The binder covers a patch of adenosyl-chloride synthase made mostly of β-strands, with adjoining loops and a short stretch of helix. Lysines and acidic residues lie there among aliphatic side chains.

Target sequence: MKSVSIISDLEDFYVVQIFGKIFERCKKHINTFNVRVKNFSIIEACFKIYSLSGLKDVVFVCVVDPGVGTKRKIKIIKTKKNFFIGPDNGIFSLIDENLIEKIIEVSNEQFSPSPTFHGRDIFAVIAGKILNGHKIESFGKEVKEIKRVDLKNKILYIDEFGDIITAINNKKIMAKFGEILKVKIMCKDKKVKIIESKFVRTYADEKEKFVIYKGSSGFLEIAKFKDNAAKILNVKIGDGIKILD

The starting binder, a nanobody: EVQLVESGGGVVQPGGSLRLSCAASGFTFSSLTMYWYRQAAGIERELIASISGSGRTFYVDSVKGRFTISRDNSENTMYLQMNSLRAEDTGLYYCAKWGGTYVTVEEGELDKYNVWGQGTLVTVSS

Co-folded model of the target and the binder:
């Protein structure tokens, strides 16, 4: 492993403490990355973990952990390319089951963590040891499954421009470019929002209507040229979304 | 102003055929999905078929294989070819389009925001 990446909802002050614990256990020259998600957002974490899972030789320390100190389990996931360490709370839901080689459920008794900061006191320790060549089987028992939440037909991510990334696979759209699609957005209070959105090749092909296009992540995206689509529509990560008819 | 005008209804015997037309104006017809609904006496309007701007079609089970929806984008006109007509096909036939650019509605109220034509009557009787 050549790199370690933190994926968390934590401020940089806490992220530094996680790196500190990693480097107490690994003195090798390691590339470091920090990826921020919105506080408590398991869905955004799912999207970012999935989007980065194609990298090679990375240990991912995943700290979106609203259930810290409870009965939630801690998992280590080994793929051909990478390792993932984090709470078993659904954040790994988009990792393709066919790419998973091994899953370890961490045995907590070998650690003496703060009850509120397992990312520093458990996940970082494991990451440092993995980077130093330790086998993941030493941290707990092998299991067959991880917790998965149903993300089908949900908004996965909203970027800083207000562009909406959906969980609708690019392969599912059968429209031709220029066609107007009716899109349904389902909010938590049983209200729905219906918009017309033009199917386009790229973001800038339509300057007045909402657009829908095939995103680089493999999912359909909704935007409005030089405007904030998510704010106009008052939608958020986790809202339901699907193309009608 | 958006207008939808149905025509082609009439009286036919069971097993007969009719072709309905919907003339559209006041919007960009070629980009939008168009719908046929029908309303039997005492029943709410029900969707029976739709056609996307690019020609993809949908049919409810009760009309599959008997009805064919089509469109001519150069004439801003949608058609419904109805074959093998049955007594239960009797009713008012409406063409429709979605009328909202953006709405917030209760689940199950989507059809209330359609723009409707006046309807054309189809009577299937011996």
């Amino acid at each position: 492993m050549k790199s370690v990446s933190i994926i968390s909802d934590l401020e940089d002050f806490y992220v530094v403490q996680i790196f500190g614990k990693i480097f107490e256990r690994c003195k090798k020259h390691i590339n470091t990355f920090n990826v921020r998600v919105k506080n408590f957002s398991i869905i955004e974490a799912c999207f970012k973990i999935y989007s980065l899972s194609g990298l090679k030789d990375v240990v991912f320390v995943c700290v979106v952990d609203p259930g810290v100190g409870t009965k939630r389990k801690i998992k280590i996931i080994k793929t051909k390319k990478n390792f993932f360490i984090g709470p078993d709370n659904g954040i790994f839901s988009l990792i393709d089951e066919n790419l998973i080689e091994k899953i370890i459920e961490v045995s907590n008794e070998q650690f003496s963590p703060s009850p509120t900061f397992h990312g520093r006191d458990i996940f970082a320790v494991i990451a440092g040891k993995i980077l130093n060549g330790h086998k993941i089987e030493s941290f707990g028992k092998e299991v067959k499954e991880i917790k998965r939440v149903d993300l089908k037909n949900k908004i996965l991510y909203i970027d800083e421009f207000g562009d909406i990334i959906t969980a609708i696979n690019n392969k599912k759209i059968m429209a031709k470019f220029g066609e107007i699609l009716k899109v349904k957005i389902m909010c938590k209070d049983k209200k729905v929002k219906i918009i017309e959105s033009k199917f386009v090749r790229t973001y800038a092909d339509e300057k007045e209507k909402f657009v829908i296009y095939k995103g680089s992540s493999g999912f359909l995206e909704i935007a409005k040229f030089k405007d904030n689509a998510a704010k106009i529509l008052n939608v958020k990560i986790g809202d339901g979304i699907k193309i009608l008819d | 102003e958006v207008q939808l005008v149905e025509s082609g209804g009439g009286v036919v015997q069971p097993g007969g055929s009719l072709r309905l037309s919907c003339a559209a104006s006041g919007f960009t017809f070629s980009s939008l999905t168009m719908y046929w609904y029908r309303q039997a006496a005492g029943i709410e309007r029900e969707l029976i078929a739709s056609i996307s701007g690019s020609g993809r079609t949908f049919y409810v089970d009760s009309v599959k294989g008997r009805f064919t929806i089509s469109r001519d984008n150069s004439e801003n006109t949608m058609y419904l070819q109805m074959n093998s007509l049955r007594a239960e096909d009797t009713g008012l036939y409406y063409c429709a389009k979605w009328g909202g650019t953006y709405v917030t509605v209760e689940e199950g109220e989507l059809d209330k925001y359609n723009v409707w034509g006046q309807g054309t009557l189809v009577t299937v009787s011996s």

All structures and outcomes described here are predictions from a structural model, unverified by measurement. Numbering is sequential along each chain and follows no antibody scheme.

At the start, the binder's CDR3 runs alongside a target strand, forming backbone hydrogen bonds with target K190, V192, I194 and E196. CDR1 meets target I180 and K182, while CDR2 sits against target E179 and the loop from M174 to K176.

The first design makes the replacement W98N in CDR3, where the tryptophan rests against target K182, I194 and E196. One would expect this variant to bind more weakly than the start. No reliable bound arrangement emerges for it. Asparagine is probably too small and polar to cover the isoleucine and the aliphatic stems of its charged neighbours.

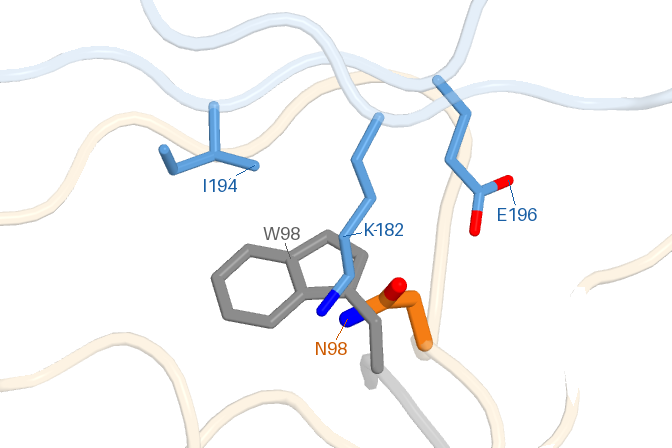
W98N beside target K182, I194 and E196, with the old side chain gray, the new one orange and target residues blue. Dashes in these pictures mark polar contacts in a single prediction; the text follows the consensus of the predictions, so the two can differ.

E107W replaces a CDR3 glutamate that forms a salt bridge with target K184 and a backbone hydrogen bond with target K190. Predicted affinity: compromised. The model cannot place this variant with confidence, but losing the negative charge opposite the lysine is a plausible cause.

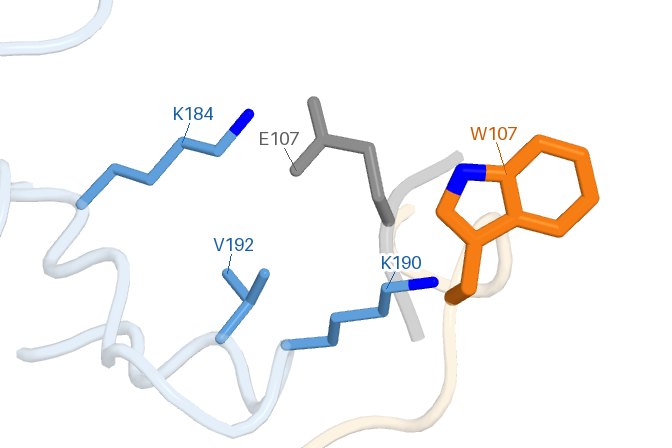
E107W with target K184, K190 and V192.

In CDR2, S54N alters a serine that lies against target K176 and hydrogen-bonds to target E179. Following this replacement, the target is expected to be bound less well than by the running best. The new contacts are uncertain, though the loop may have little room here for a longer side chain.

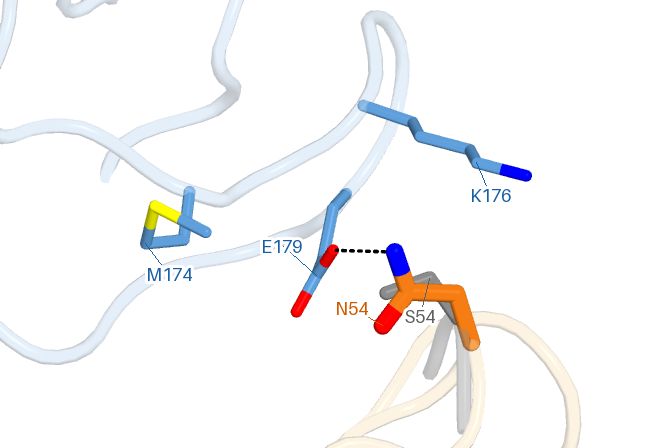
S54N with target M174, K176 and E179.

S52Y changes another CDR2 serine that hydrogen-bonds to target E179. The prediction: a worse binder. With no dependable geometry to inspect, one can only infer that the bulky ring crowds the site and carries its hydroxyl too far out to serve as serine's did. The start remains the running best.

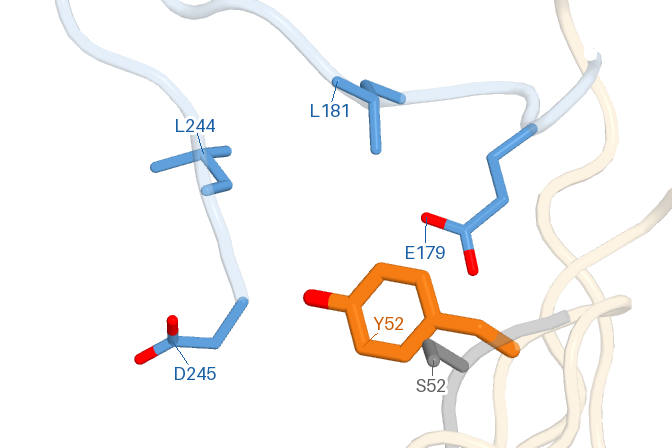
S52Y with target E179, L181, L244 and D245.

Y102L replaces the CDR3 tyrosine that touches target K193 and I195 on the strand and L233 on the helix. All told, this variant is predicted to bind more strongly, and it becomes the running best. Leucine keeps the contacts with I195 and L233. An aliphatic side chain plausibly suits these hydrophobic partners, although the contacts alone do not explain the gain.

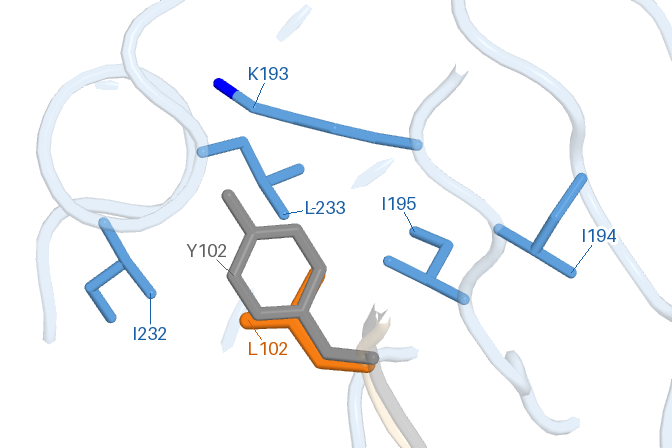
Y102L with target K193, I194, I195, I232 and L233.

On that background, S54G removes the CDR2 side chain from a position touching target K176 and hydrogen-bonding to target E179. Its computed effect is to improve binding, and it is carried forward with Y102L. Glycine bonds to E179 through its backbone. Its small size and conformational freedom may let the loop settle more comfortably, which would also fit the asparagine result.

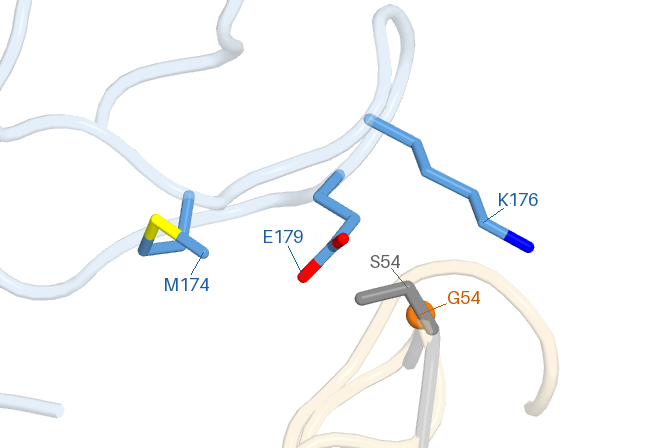
S54G with target M174, K176 and E179.

L110I exchanges a CDR3 leucine, which leans on target I194, for its isomer. One would expect this variant to bind about as tightly as the running best, so leucine stays. Isoleucine reaches target V192 as well as I194, but the two side chains apparently provide equivalent hydrophobic cover.

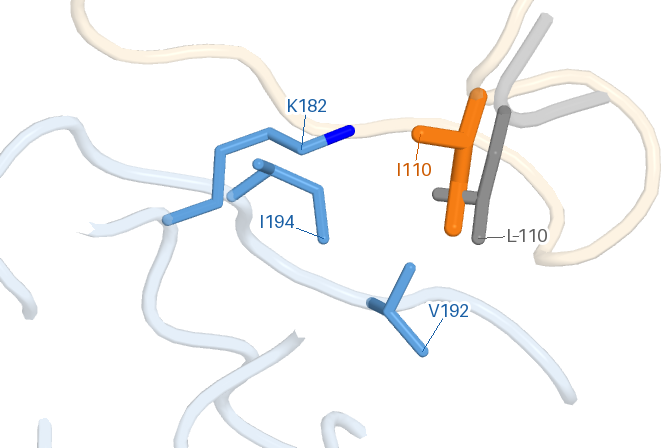
L110I with target K182, V192 and I194.

L102W puts tryptophan where the binder's leucine meets target I195 and L233. Predicted affinity: severely compromised. Tryptophan touches the same residues, so a change of partners cannot account for the drop. Its large, rigid ring system may fit between strand and helix only with strain.

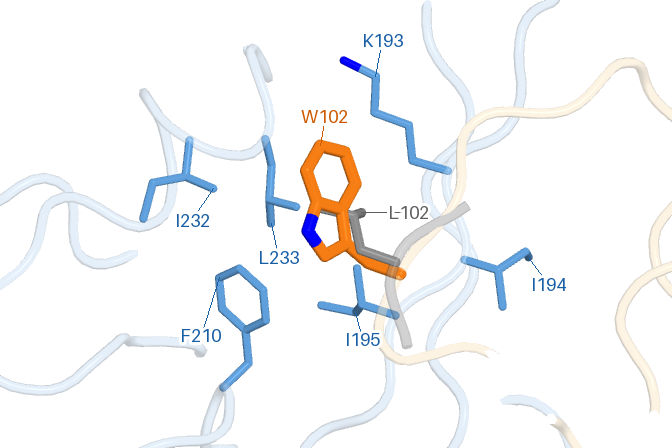
L102W with target I195, L233 and their neighbours.

E107Y revisits the CDR3 glutamate, which in the running best pairs with target K184, bonds to the backbone of K190 and also touches V192. After this replacement, the target is predicted to be bound far less well. Tyrosine retains only the V192 contact, and binder V105 now packs against that valine too. Together with E107W, this suggests that aromatic packing cannot make up for the salt bridge and backbone bond.

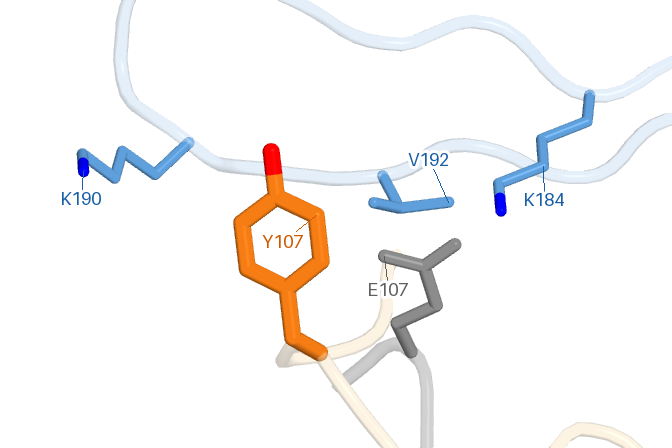
E107Y with target K184, K190 and V192.

R56K changes the CDR2 arginine that lies along target M174 and A175, hydrogen-bonds to the M174 backbone and forms salt bridges with target E179 and D245. The modelled result: a much worse binder. Lysine merely grazes D245. Positive charge alone seems insufficient, probably because arginine's flat guanidinium group can engage several partners in a geometry that lysine's amine cannot match.

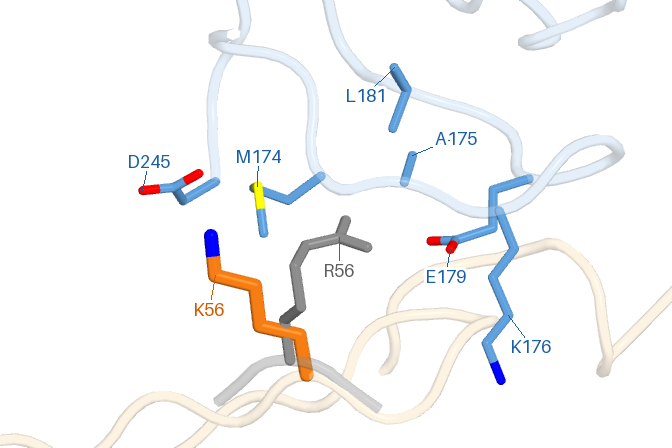
R56K with target M174, A175, K176, E179, L181 and D245.

V105F replaces a CDR3 valine whose backbone pairs with that of target V192. On the whole, this variant is computed to bind far more weakly. Phenylalanine preserves the pairing and adds packing against target V192 and I194, but binder E107 loses its salt bridge to target K184 and its backbone bond to K190. The ring likely gains its contacts by displacing the next part of the loop.

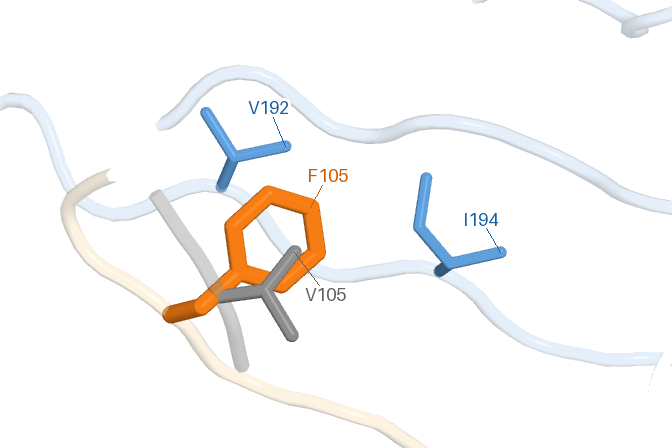
V105F with target V192 and I194.

In CDR1, L32Y replaces a leucine that sits on target I180. What it does to predicted binding is improve it, and it joins S54G/Y102L in the running best. Tyrosine still covers I180 and extends to target E196, which it both touches and hydrogen-bonds. Binder S31 also gains a hydrogen bond to the backbone of target G178. The benefit probably comes from adding polar contacts while keeping the hydrophobic one.

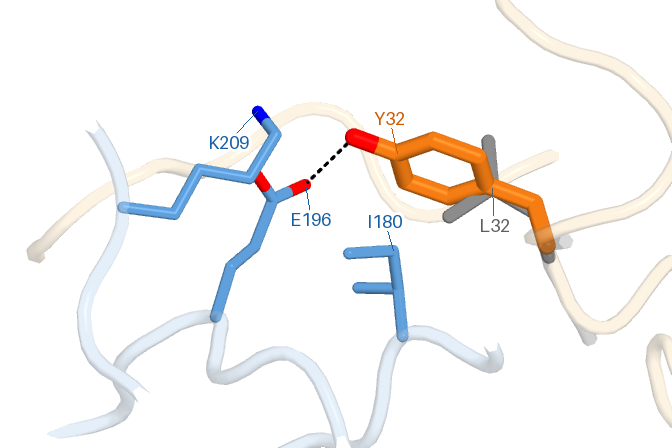
L32Y with target I180, E196 and K209.

E106D shortens a CDR3 glutamate that only brushes target K190 and K191. One would expect this variant to hold the target about as tightly as the running best does, and it is not kept. Aspartate forms a salt bridge with K191, but such a pair may gain little over the contacts each charge makes with water.

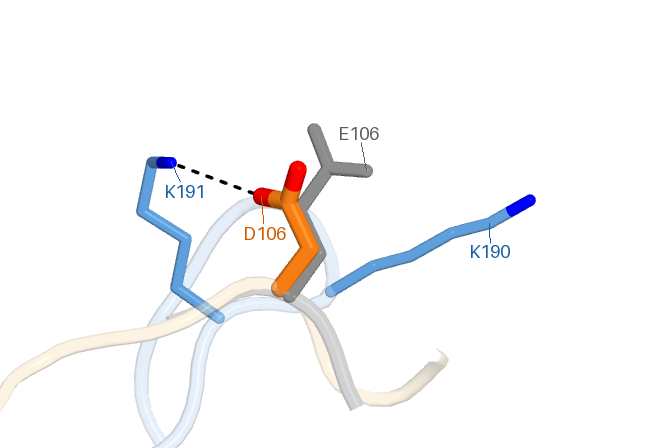
E106D with target K190 and K191.

L102Y restores the starting tyrosine where the binder's leucine now contacts target K193, I195 and L233. Predicted affinity: essentially unaltered, so leucine remains. Tyrosine touches the same residues, while binder Y32 loses its hydrogen bond to target E196. The contacts do not explain why leucine's earlier advantage disappears; it may depend on the rest of the binder.

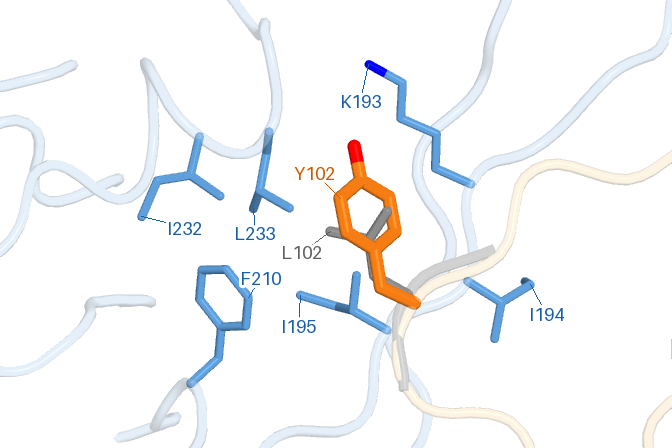
L102Y with target K193, I195, L233 and their neighbours.

E106P puts proline in place of the CDR3 glutamate that skims target K190 and K191. Following this replacement, the target is expected to be bound about as well as by the running best, which stands. Proline makes the same glancing contacts. As with aspartate, the side chain here seems to matter little.

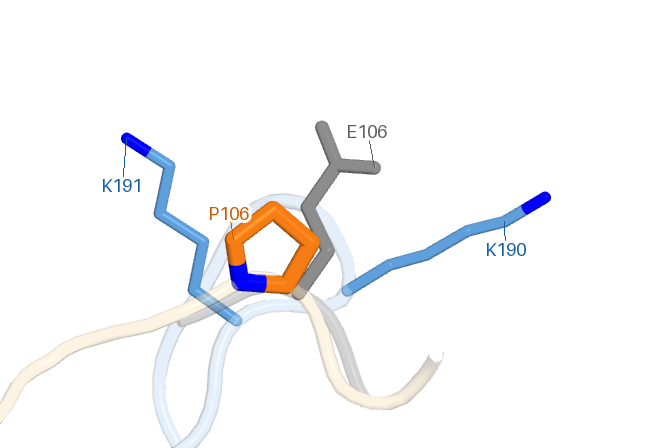
E106P with target K190 and K191.

The best design overall is L32Y/S54G/Y102L. It is predicted to bind far better than the start, and its interface is modelled with confidence.

Its sequence: EVQLVESGGGVVQPGGSLRLSCAASGFTFSSYTMYWYRQAAGIERELIASISGGGRTFYVDSVKGRFTISRDNSENTMYLQMNSLRAEDTGLYYCAKWGGTLVTVEEGELDKYNVWGQGTLVTVSS

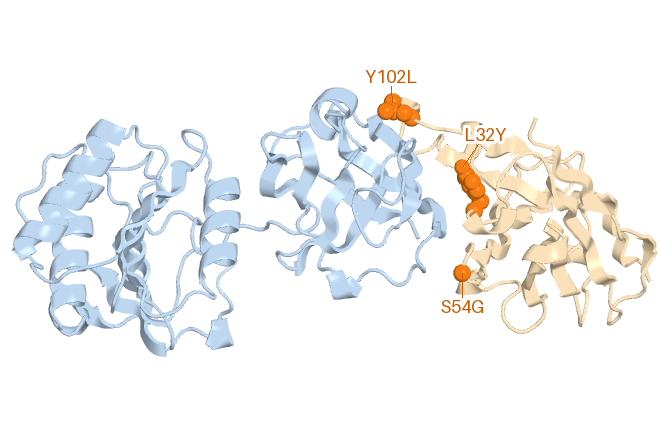
The whole final complex, with the target pale blue, the binder pale orange and the side chains that differ from the start as orange spheres.

Against this target, the predictions favour a CDR3 that pairs backbone to backbone with the stretch from target K190 to E196, through binder T101, V103, V105 and E107. Around that pairing, they favour a broad aromatic at binder position 98 over target K182, I194 and E196, and glutamate at 107 opposite target K184. In CDR2, they call for arginine at 56 to engage target M174, E179 and D245, and glycine at 54 beside E179. In CDR1, tyrosine at 32 is preferred, spanning target I180 and E196.

Binder position 102 suits leucine against target I195 and L233, with tyrosine comparable in the final background. Position 110 accepts leucine or isoleucine, and 106 accepts glutamate, aspartate or proline. The predictions argue against larger side chains at binder positions 52 and 54, lysine at 56, asparagine at 98, tryptophan at 102 and aromatic rings at 105 or 107, where added packing appears not to repay the loss of polar anchoring.